Side-chain edits in a minibinder against a DNA polymerase family A palm domain protein

The target is a DNA-directed DNA polymerase family A palm domain-containing protein from Pseudomonadota.

Target sequence, possibly a single domain: MLADIHTDDLAAAVRYALETTRATTVCPFHDDVIVRIGDDAAESHAFERAKRIVKSDGTKWDKEALRGELSRQLGAAADGRCPKCDPKASRP

Starting binder, the first baseline: SPEEERELYKKAVELFKENGIEVSVEEIEEIAKEEGEAPTPDPKKYKLALSLILRLLEEKRAKQ

Structure prediction before any mutation:
Amino acid sequence: MLADIHTDDLAAAVRYALETTRATTVCPFHDDVIVRIGDDAAESHAFERAKRIVKSDGTKWDKEALRGELSRQLGAAADGRCPKCDPKASRP
Amino acid sequence: SPEEERELYKKAVELFKENGIEVSVEEIEEIAKEEGEAPTPDPKKYKLALSLILRLLEEKRAKQ
């Protein structure tokens, strides 16, 4: 029962938090591109949201693990705009 | 759609009740609106949304 609404997938929890707070967004034309909006308040809200998502055993994620994954996904996202929409706007 | 959201809220109430948590559709709607996260029909996001809502509900009730 509780396991049905919790996740052991840290990356999924962090991606959910970043997307639903709008710290990141998926390009509407290229669904494989995640764009970092650059809204510091949204990124802080995403960290708070991610902390509230618990594992299937009811325990919270380690805060440093959350920060690490959040930094990884923000760093992997395209900065400010989708490079596939405007190839000259990003480095190849 | 509005119909899908209503059904998702009803499912959430039933799931919470099965786990000994009494909550109304209206209470879940209020929490989801305040947090800016509504349940979706996407199964992966639905589970994550419910986990968040449950935690927020527990926090709200602990302060009462």
């Amino acid at each position: 029962m509780l396991a049905d609404i919790h996740t052991d997938d840290l990356a999924a929890a962090v991606r959910y938090a970043l997307e639903t707070t709008r710290a990141t967004t998926v390009c509407p034309f290229h669904d494989d591109v995640i764009v970092r909006i650059g809204d510091d308040a949204a990124e802080s809200h995403a960290f708070e949201r991610a902390k509230r998502i618990v594992k299937s055993d009811g325990t919270k994620w380690d805060k440093e693990a959350l920060r690490g994954e959040l930094s990884r996904q923000l760093g992997a996202a395209a900065d400010g705009r989708c490079p596939k929409c405007d190839p000259k706007a990003s480095r190849p | 759609s509005p119909e899908e959201e209503r059904e998702l809220y009803k499912k959430a109430v039933e799931l919470f009740k099965e786990n000994g948590i009494e909550v109304s559709v209206e209470e879940i709607e209020e929490i989801a609106k305040e947090e800016g996260e509504a349940p979706t029909p996407d199964p992966k996001k639905y589970k994550l949304a419910l986990s968040l809502i449950l935690r927020l509900l527990e926090e709200k009730r602990a302060k009462q």

All structures and binding outcomes here are computed predictions; none comes from an experiment.

1. Next to the baseline, the K47W variant is predicted to bind the target far worse. Binder Lys47, in helix 3, lies against target Asp4 and Ile5. With tryptophan, no reliable binding pose emerges. A bulky, rigid ring probably cannot replace a flexible, positive chain beside the aspartate.

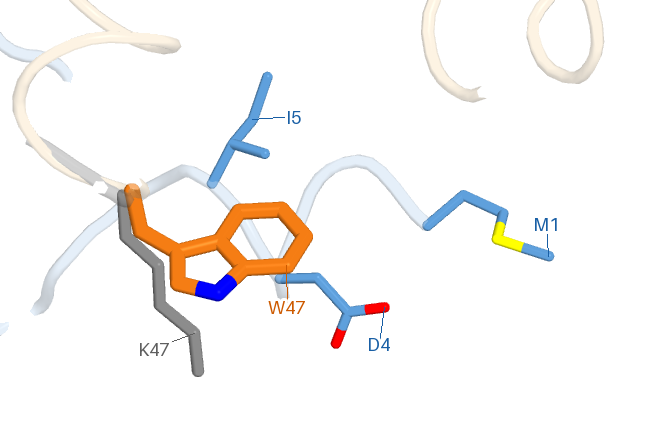
K47W overlaid on the baseline pose, with the old side chain gray, the new one orange and target Met1, Asp4 and Ile5 blue. Here and below, any dashes link polar atoms that lie close in one sampled model; the text goes by what most predictions agree on, which may be fewer bonds.

2. Summary for L52D: a large predicted setback. Binder Leu52, in helix 3, rests against target Arg49 and Arg52. Aspartate might seem a natural partner for arginines, yet it leaves the binder's placement uncertain. The site likely needs nonpolar contact with the arginines' hydrocarbon stems.

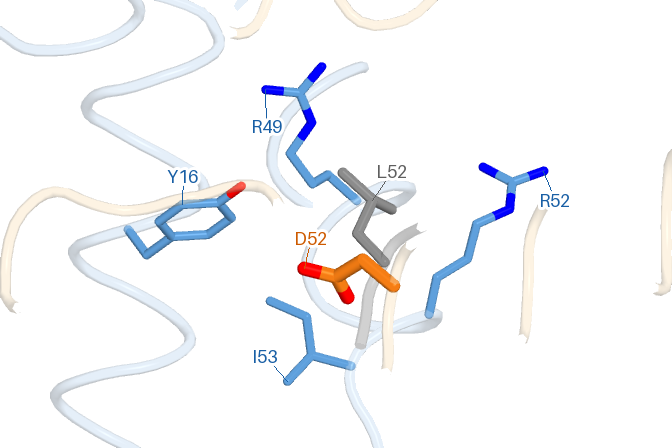
L52D overlaid on the baseline pose, near target Arg49 and Arg52.

3. The E59D variant's modelled grip on the target is far looser than before. Binder Glu59, in helix 3, forms a salt bridge with target Arg52. Aspartate keeps the charge but gives no dependable pose, suggesting that a chain one carbon shorter lacks the necessary reach.

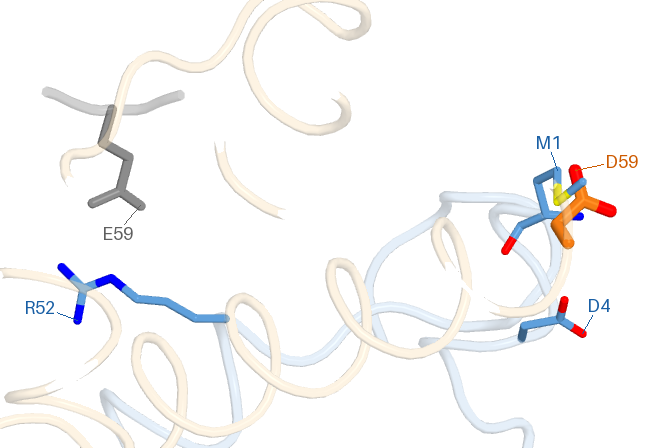
E59D overlaid on the baseline pose, with target Met1, Asp4 and Arg52.

4. Compared with the baseline, K47H/L48I is expected to bind far worse. In helix 3, binder Lys47 meets target Asp4 and Ile5, while binder Leu48 sits among target Thr7, Ala13, Tyr16 and Ile53. The variant has no trustworthy pose, and the effects of the two edits cannot be separated.

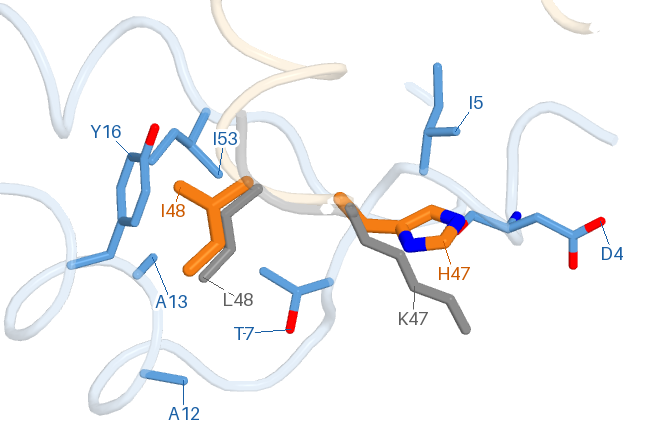
K47H/L48I overlaid on the baseline pose, near target Asp4, Ile5 and Tyr16.

5. E59N amounts to a large computed setback. Asparagine is shorter than binder Glu59 and lacks the charge for a salt bridge to target Arg52, and no convincing complex results. Together with E59D, this points to a need for glutamate's length, probably along with its charge.

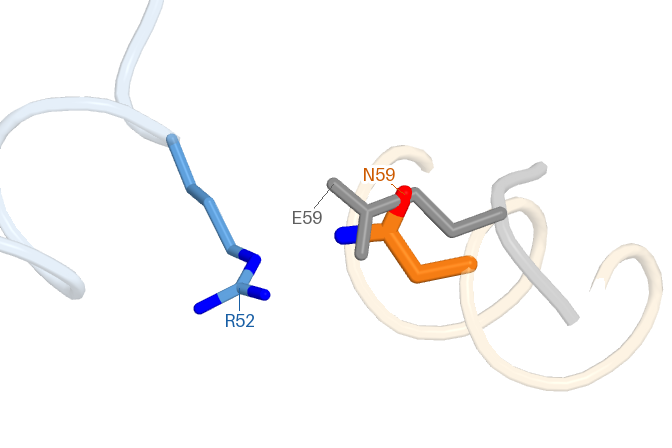
E59N overlaid on the baseline pose, beside target Arg52.

6. The R55S variant's predicted grip is tighter than before. Binder Arg55, in helix 3, touches target Arg52 but brings positive charge close to target Lys60. Serine keeps contact with that arginine and hydrogen-bonds to its backbone, while binder Ser51 gains a hydrogen bond to the backbone of target Val54. Less repulsion and less bulk plausibly let the helix settle. R55S joins the baseline.

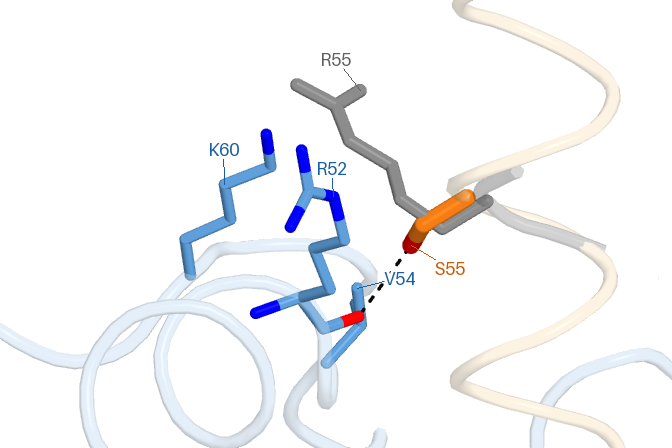
R55S with target Arg52, Val54 and Lys60.

7. Next to the baseline, N19M is predicted to bind about equally well. Binder Asn19, in helix 1, touches target Met1 and Leu2 and hydrogen-bonds to the latter's backbone. Methionine exchanges these contacts for one with target Ile5, apparently an even trade. The baseline keeps asparagine.

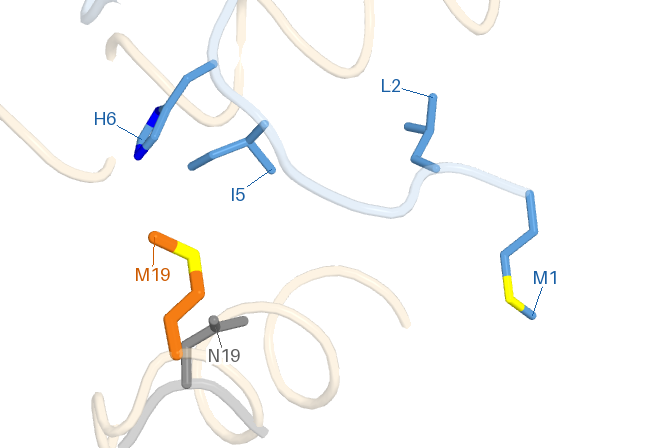
N19M with target Met1, Leu2 and Ile5.

8. Summary for L52D on the updated baseline: a large predicted setback. Replacing binder Leu52, which leans on target Arg49 and Arg52, again leaves no reliable pose. The added hydrogen bonds nearby evidently do not compensate.

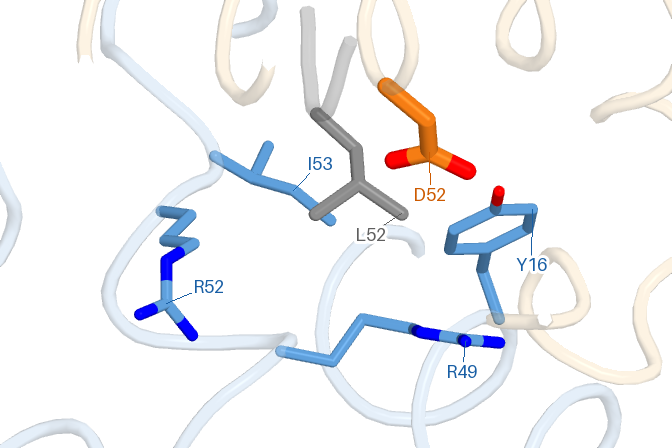
L52D overlaid on the baseline pose, with target Tyr16, Arg49 and Arg52.

9. The L15I/S51N variant's computed hold on the target is tighter than before. In helix 3, binder Ser51 touches target Ile53 and hydrogen-bonds to the backbone of target Val54. Asparagine keeps both interactions, presses against that valine and adds a hydrogen bond to the backbone of target Ile5, although binder Leu48 loses target Thr7. Binder position 15, in helix 1, has no consistent contact before or after. The bridging amide is thus the likelier cause, though it is not tested alone. Both edits carry forward.

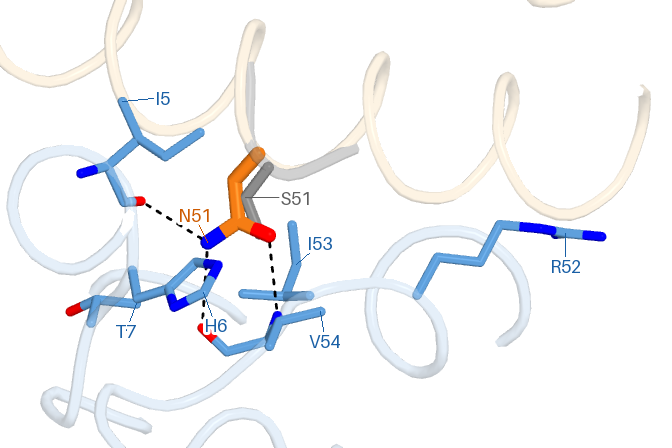
S51N with target Ile5, Ile53 and Val54.

10. Against the baseline, L48V/S55E is expected to bind far worse. Binder Leu48 contacts target Ala13 and Tyr16, and binder Ser55 bonds to the backbone of target Arg52; the variant cannot be placed with confidence. Valine may underfill its site, glutamate may crowd the target backbone, or both.

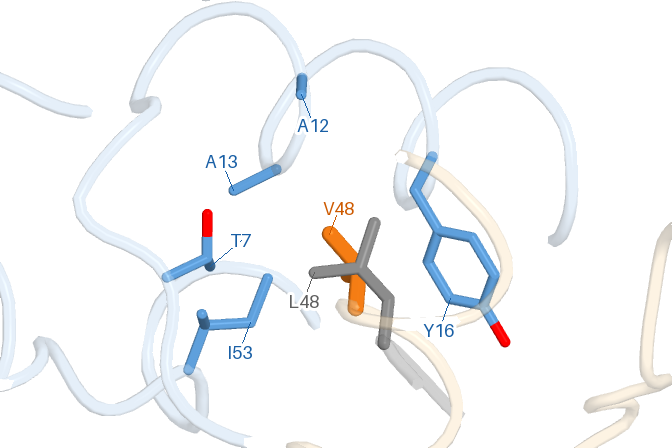
L48V with target Ala13, Tyr16 and Ile53.

11. In summary, K45G/L48I is a predicted setback. Binder Lys45, in helix 3, forms a salt bridge with target Glu19, whereas glycine only grazes target Tyr16. Binder Glu37 also loses its salt bridge to target Arg49. Binder Ile48 keeps leucine's contacts and adds target Ala12, and binder Phe16 gains target Ile5. Lost charge pairs and glycine's poor helix propensity may outweigh these gains, but neither edit is isolated.

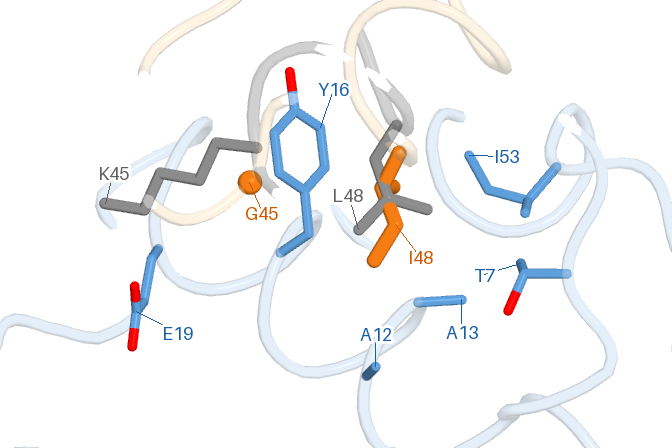
K45G/L48I with target Ala12, Tyr16 and Glu19.

12. With L52D on the current baseline, the modelled grip is far looser than before. Once more, no dependable pose survives the removal of binder Leu52 from between its contacts, target Arg49 and Arg52. The same result in three backgrounds supports a need for nonpolar packing here.

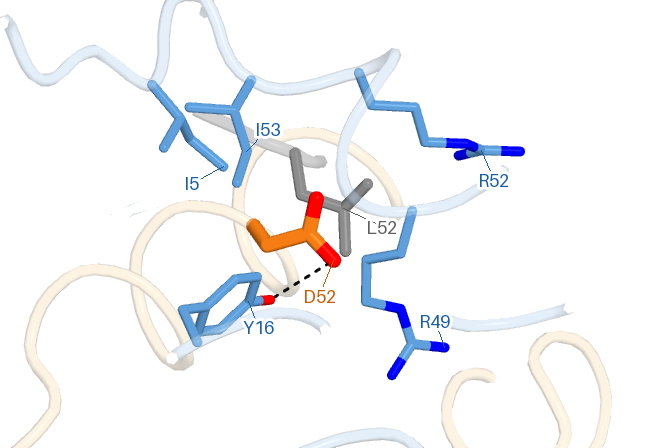
L52D with target Arg49, Arg52 and Ile53.

13. Next to the baseline, E37I/L48F/A49M is predicted to bind better. Binder Phe48 retains target Ala13 and Tyr16 and also reaches target Thr7, Ala12 and Ile53. In a binder loop, replacing Glu37 sacrifices a hydrogen bond to target Tyr16 and a salt bridge to target Arg49, which isoleucine merely brushes. Binder position 49, in helix 3, only skims target Tyr16 either way. Fuller packing at position 48 is a plausible explanation, but the gain belongs to the set, and all three edits enter the baseline.

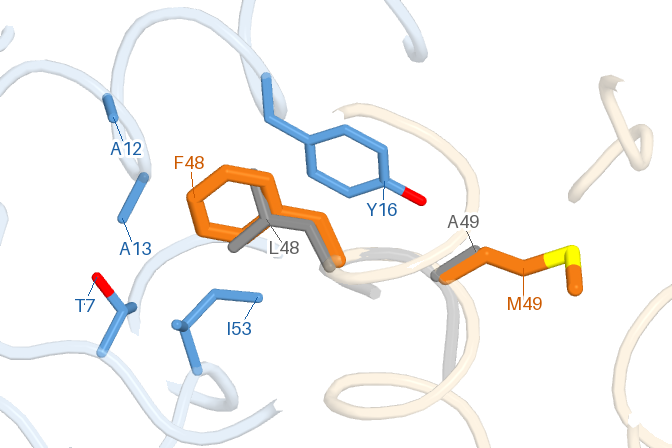
L48F/A49M with target Thr7, Ala12, Ala13, Tyr16 and Ile53.

14. Summary for L52F: a computed setback. Like binder Leu52, phenylalanine lies against target Arg49 and Arg52. Elsewhere, binder Lys45 loses its packing with target Tyr16, and binder Lys47 gives up target Asp4 while gaining a hydrogen bond to the backbone of target His6. The larger ring may shift helix 3, so size seems to matter as well as hydrophobicity.

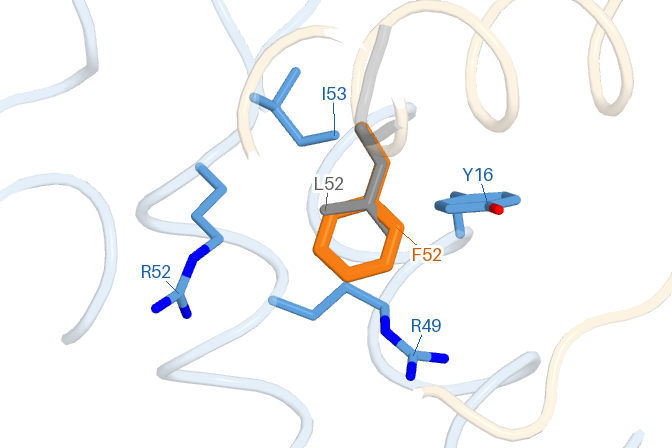
L52F with target Tyr16, Arg49 and Arg52.

15. The N19D/L50Y/S55A variant's predicted grip is far looser than before. Binder Asp19 loses asparagine's contacts with target Met1 and Leu2, including a backbone hydrogen bond. In helix 3, binder Tyr50 meets target Leu2 where leucine met target Ile5. Binder Ala55 lacks the hydroxyl that bonds to the backbone of target Arg52. Binder Ile15 replaces Ile21 against target Leu2, and binder Lys47 loses target Asp4. The missing hydrogen bonds probably contribute, though no single edit can be blamed.

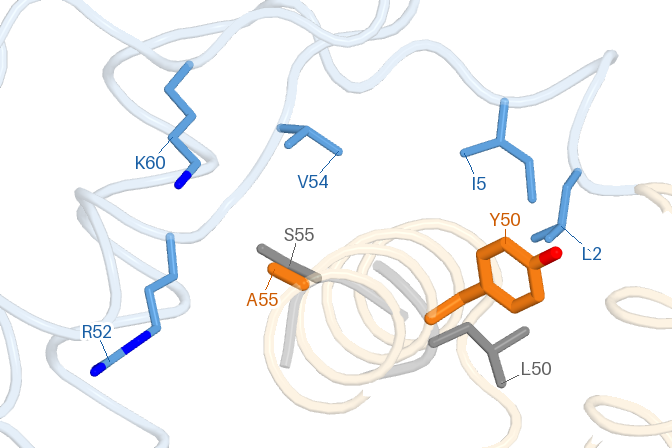
L50Y/S55A with target Leu2, Ile5 and Arg52.

16. Compared with the baseline, F48M is predicted to bind better. Binder Met48 keeps the ring's contacts with target Thr7, Ala12, Ala13 and Tyr16 but releases target Ile53. Binder Ile15 and Phe16 now reach target Ile5, and binder Lys47 moves a hydrogen bond from the backbone of target Asp4 to that of His6. Flexible methionine may fill the site while letting the rest of the binder seat more comfortably. F48M carries forward.

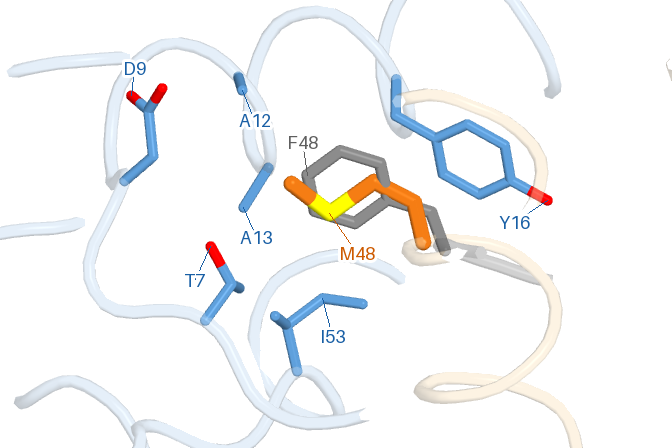
F48M with target Thr7, Ala12, Ala13 and Tyr16.

17. Summary for N19L/M48I: a roughly neutral change in predicted binding. Binder Leu19 adds target Met1 and Ile5 to the existing Leu2 contact, while binder Ile48 keeps only target Ala12 and Tyr16. Binder Met49 and Asn51 gain packing with target Tyr16 and His6, respectively, but binder Ile15 and Phe16 lose target Ile5. Gains and losses appear to cancel, and the baseline stands.

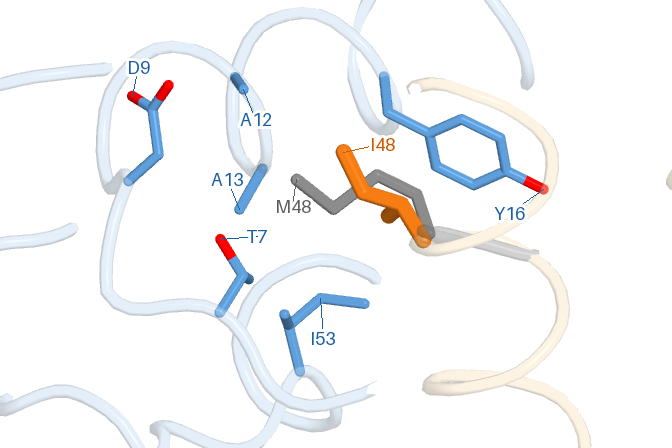
M48I with target Thr7, Ala12, Ala13 and Tyr16.

The best design overall is variant 16, which carries L15I/E37I/L48M/A49M/S51N/R55S. It has a confidently modelled interface and is predicted to bind far better than the starting binder.

Its sequence: SPEEERELYKKAVEIFKENGIEVSVEEIEEIAKEEGIAPTPDPKKYKMMLNLILSLLEEKRAKQ

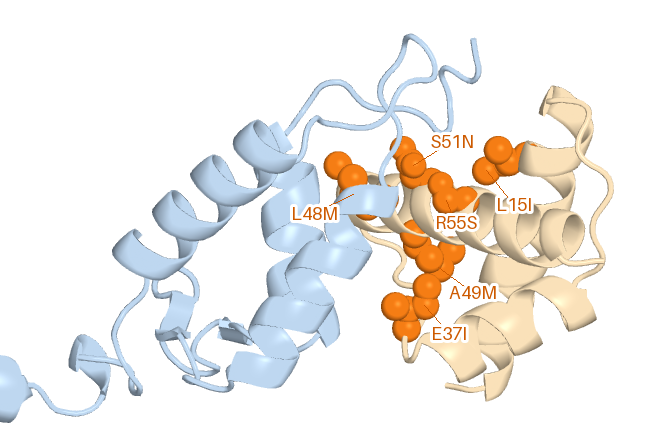
The whole final complex, with the target pale blue, the binder pale orange and side chains that differ from the start as orange spheres.

For this target, the predictions favor an interface carried by binder helix 3. Position 48 suits a sizeable nonpolar side chain against target Thr7, Ala12, Ala13 and Tyr16, with methionine ahead of phenylalanine. Small polar groups, binder Asn51 and Ser55, hydrogen-bond to the target backbone. Binder Leu52 packs against target Arg49 and Arg52, while binder Glu35 and Glu59, respectively, pair with their charges. Binder Lys45 pairs with target Glu19, and binder Lys47 joins Ile15, Phe16, Leu50 and Leu54 around target Ile5. Binder position 19 tolerates asparagine or methionine.

In the binder, the predictions disfavor tryptophan at 47, aspartate or, less severely, phenylalanine at 52, arginine at 55, and the shorter aspartate or asparagine at 59. Other edits in the weaker variants, such as K45G, L48V and S55A, occur only in combination, so their individual costs remain uncertain.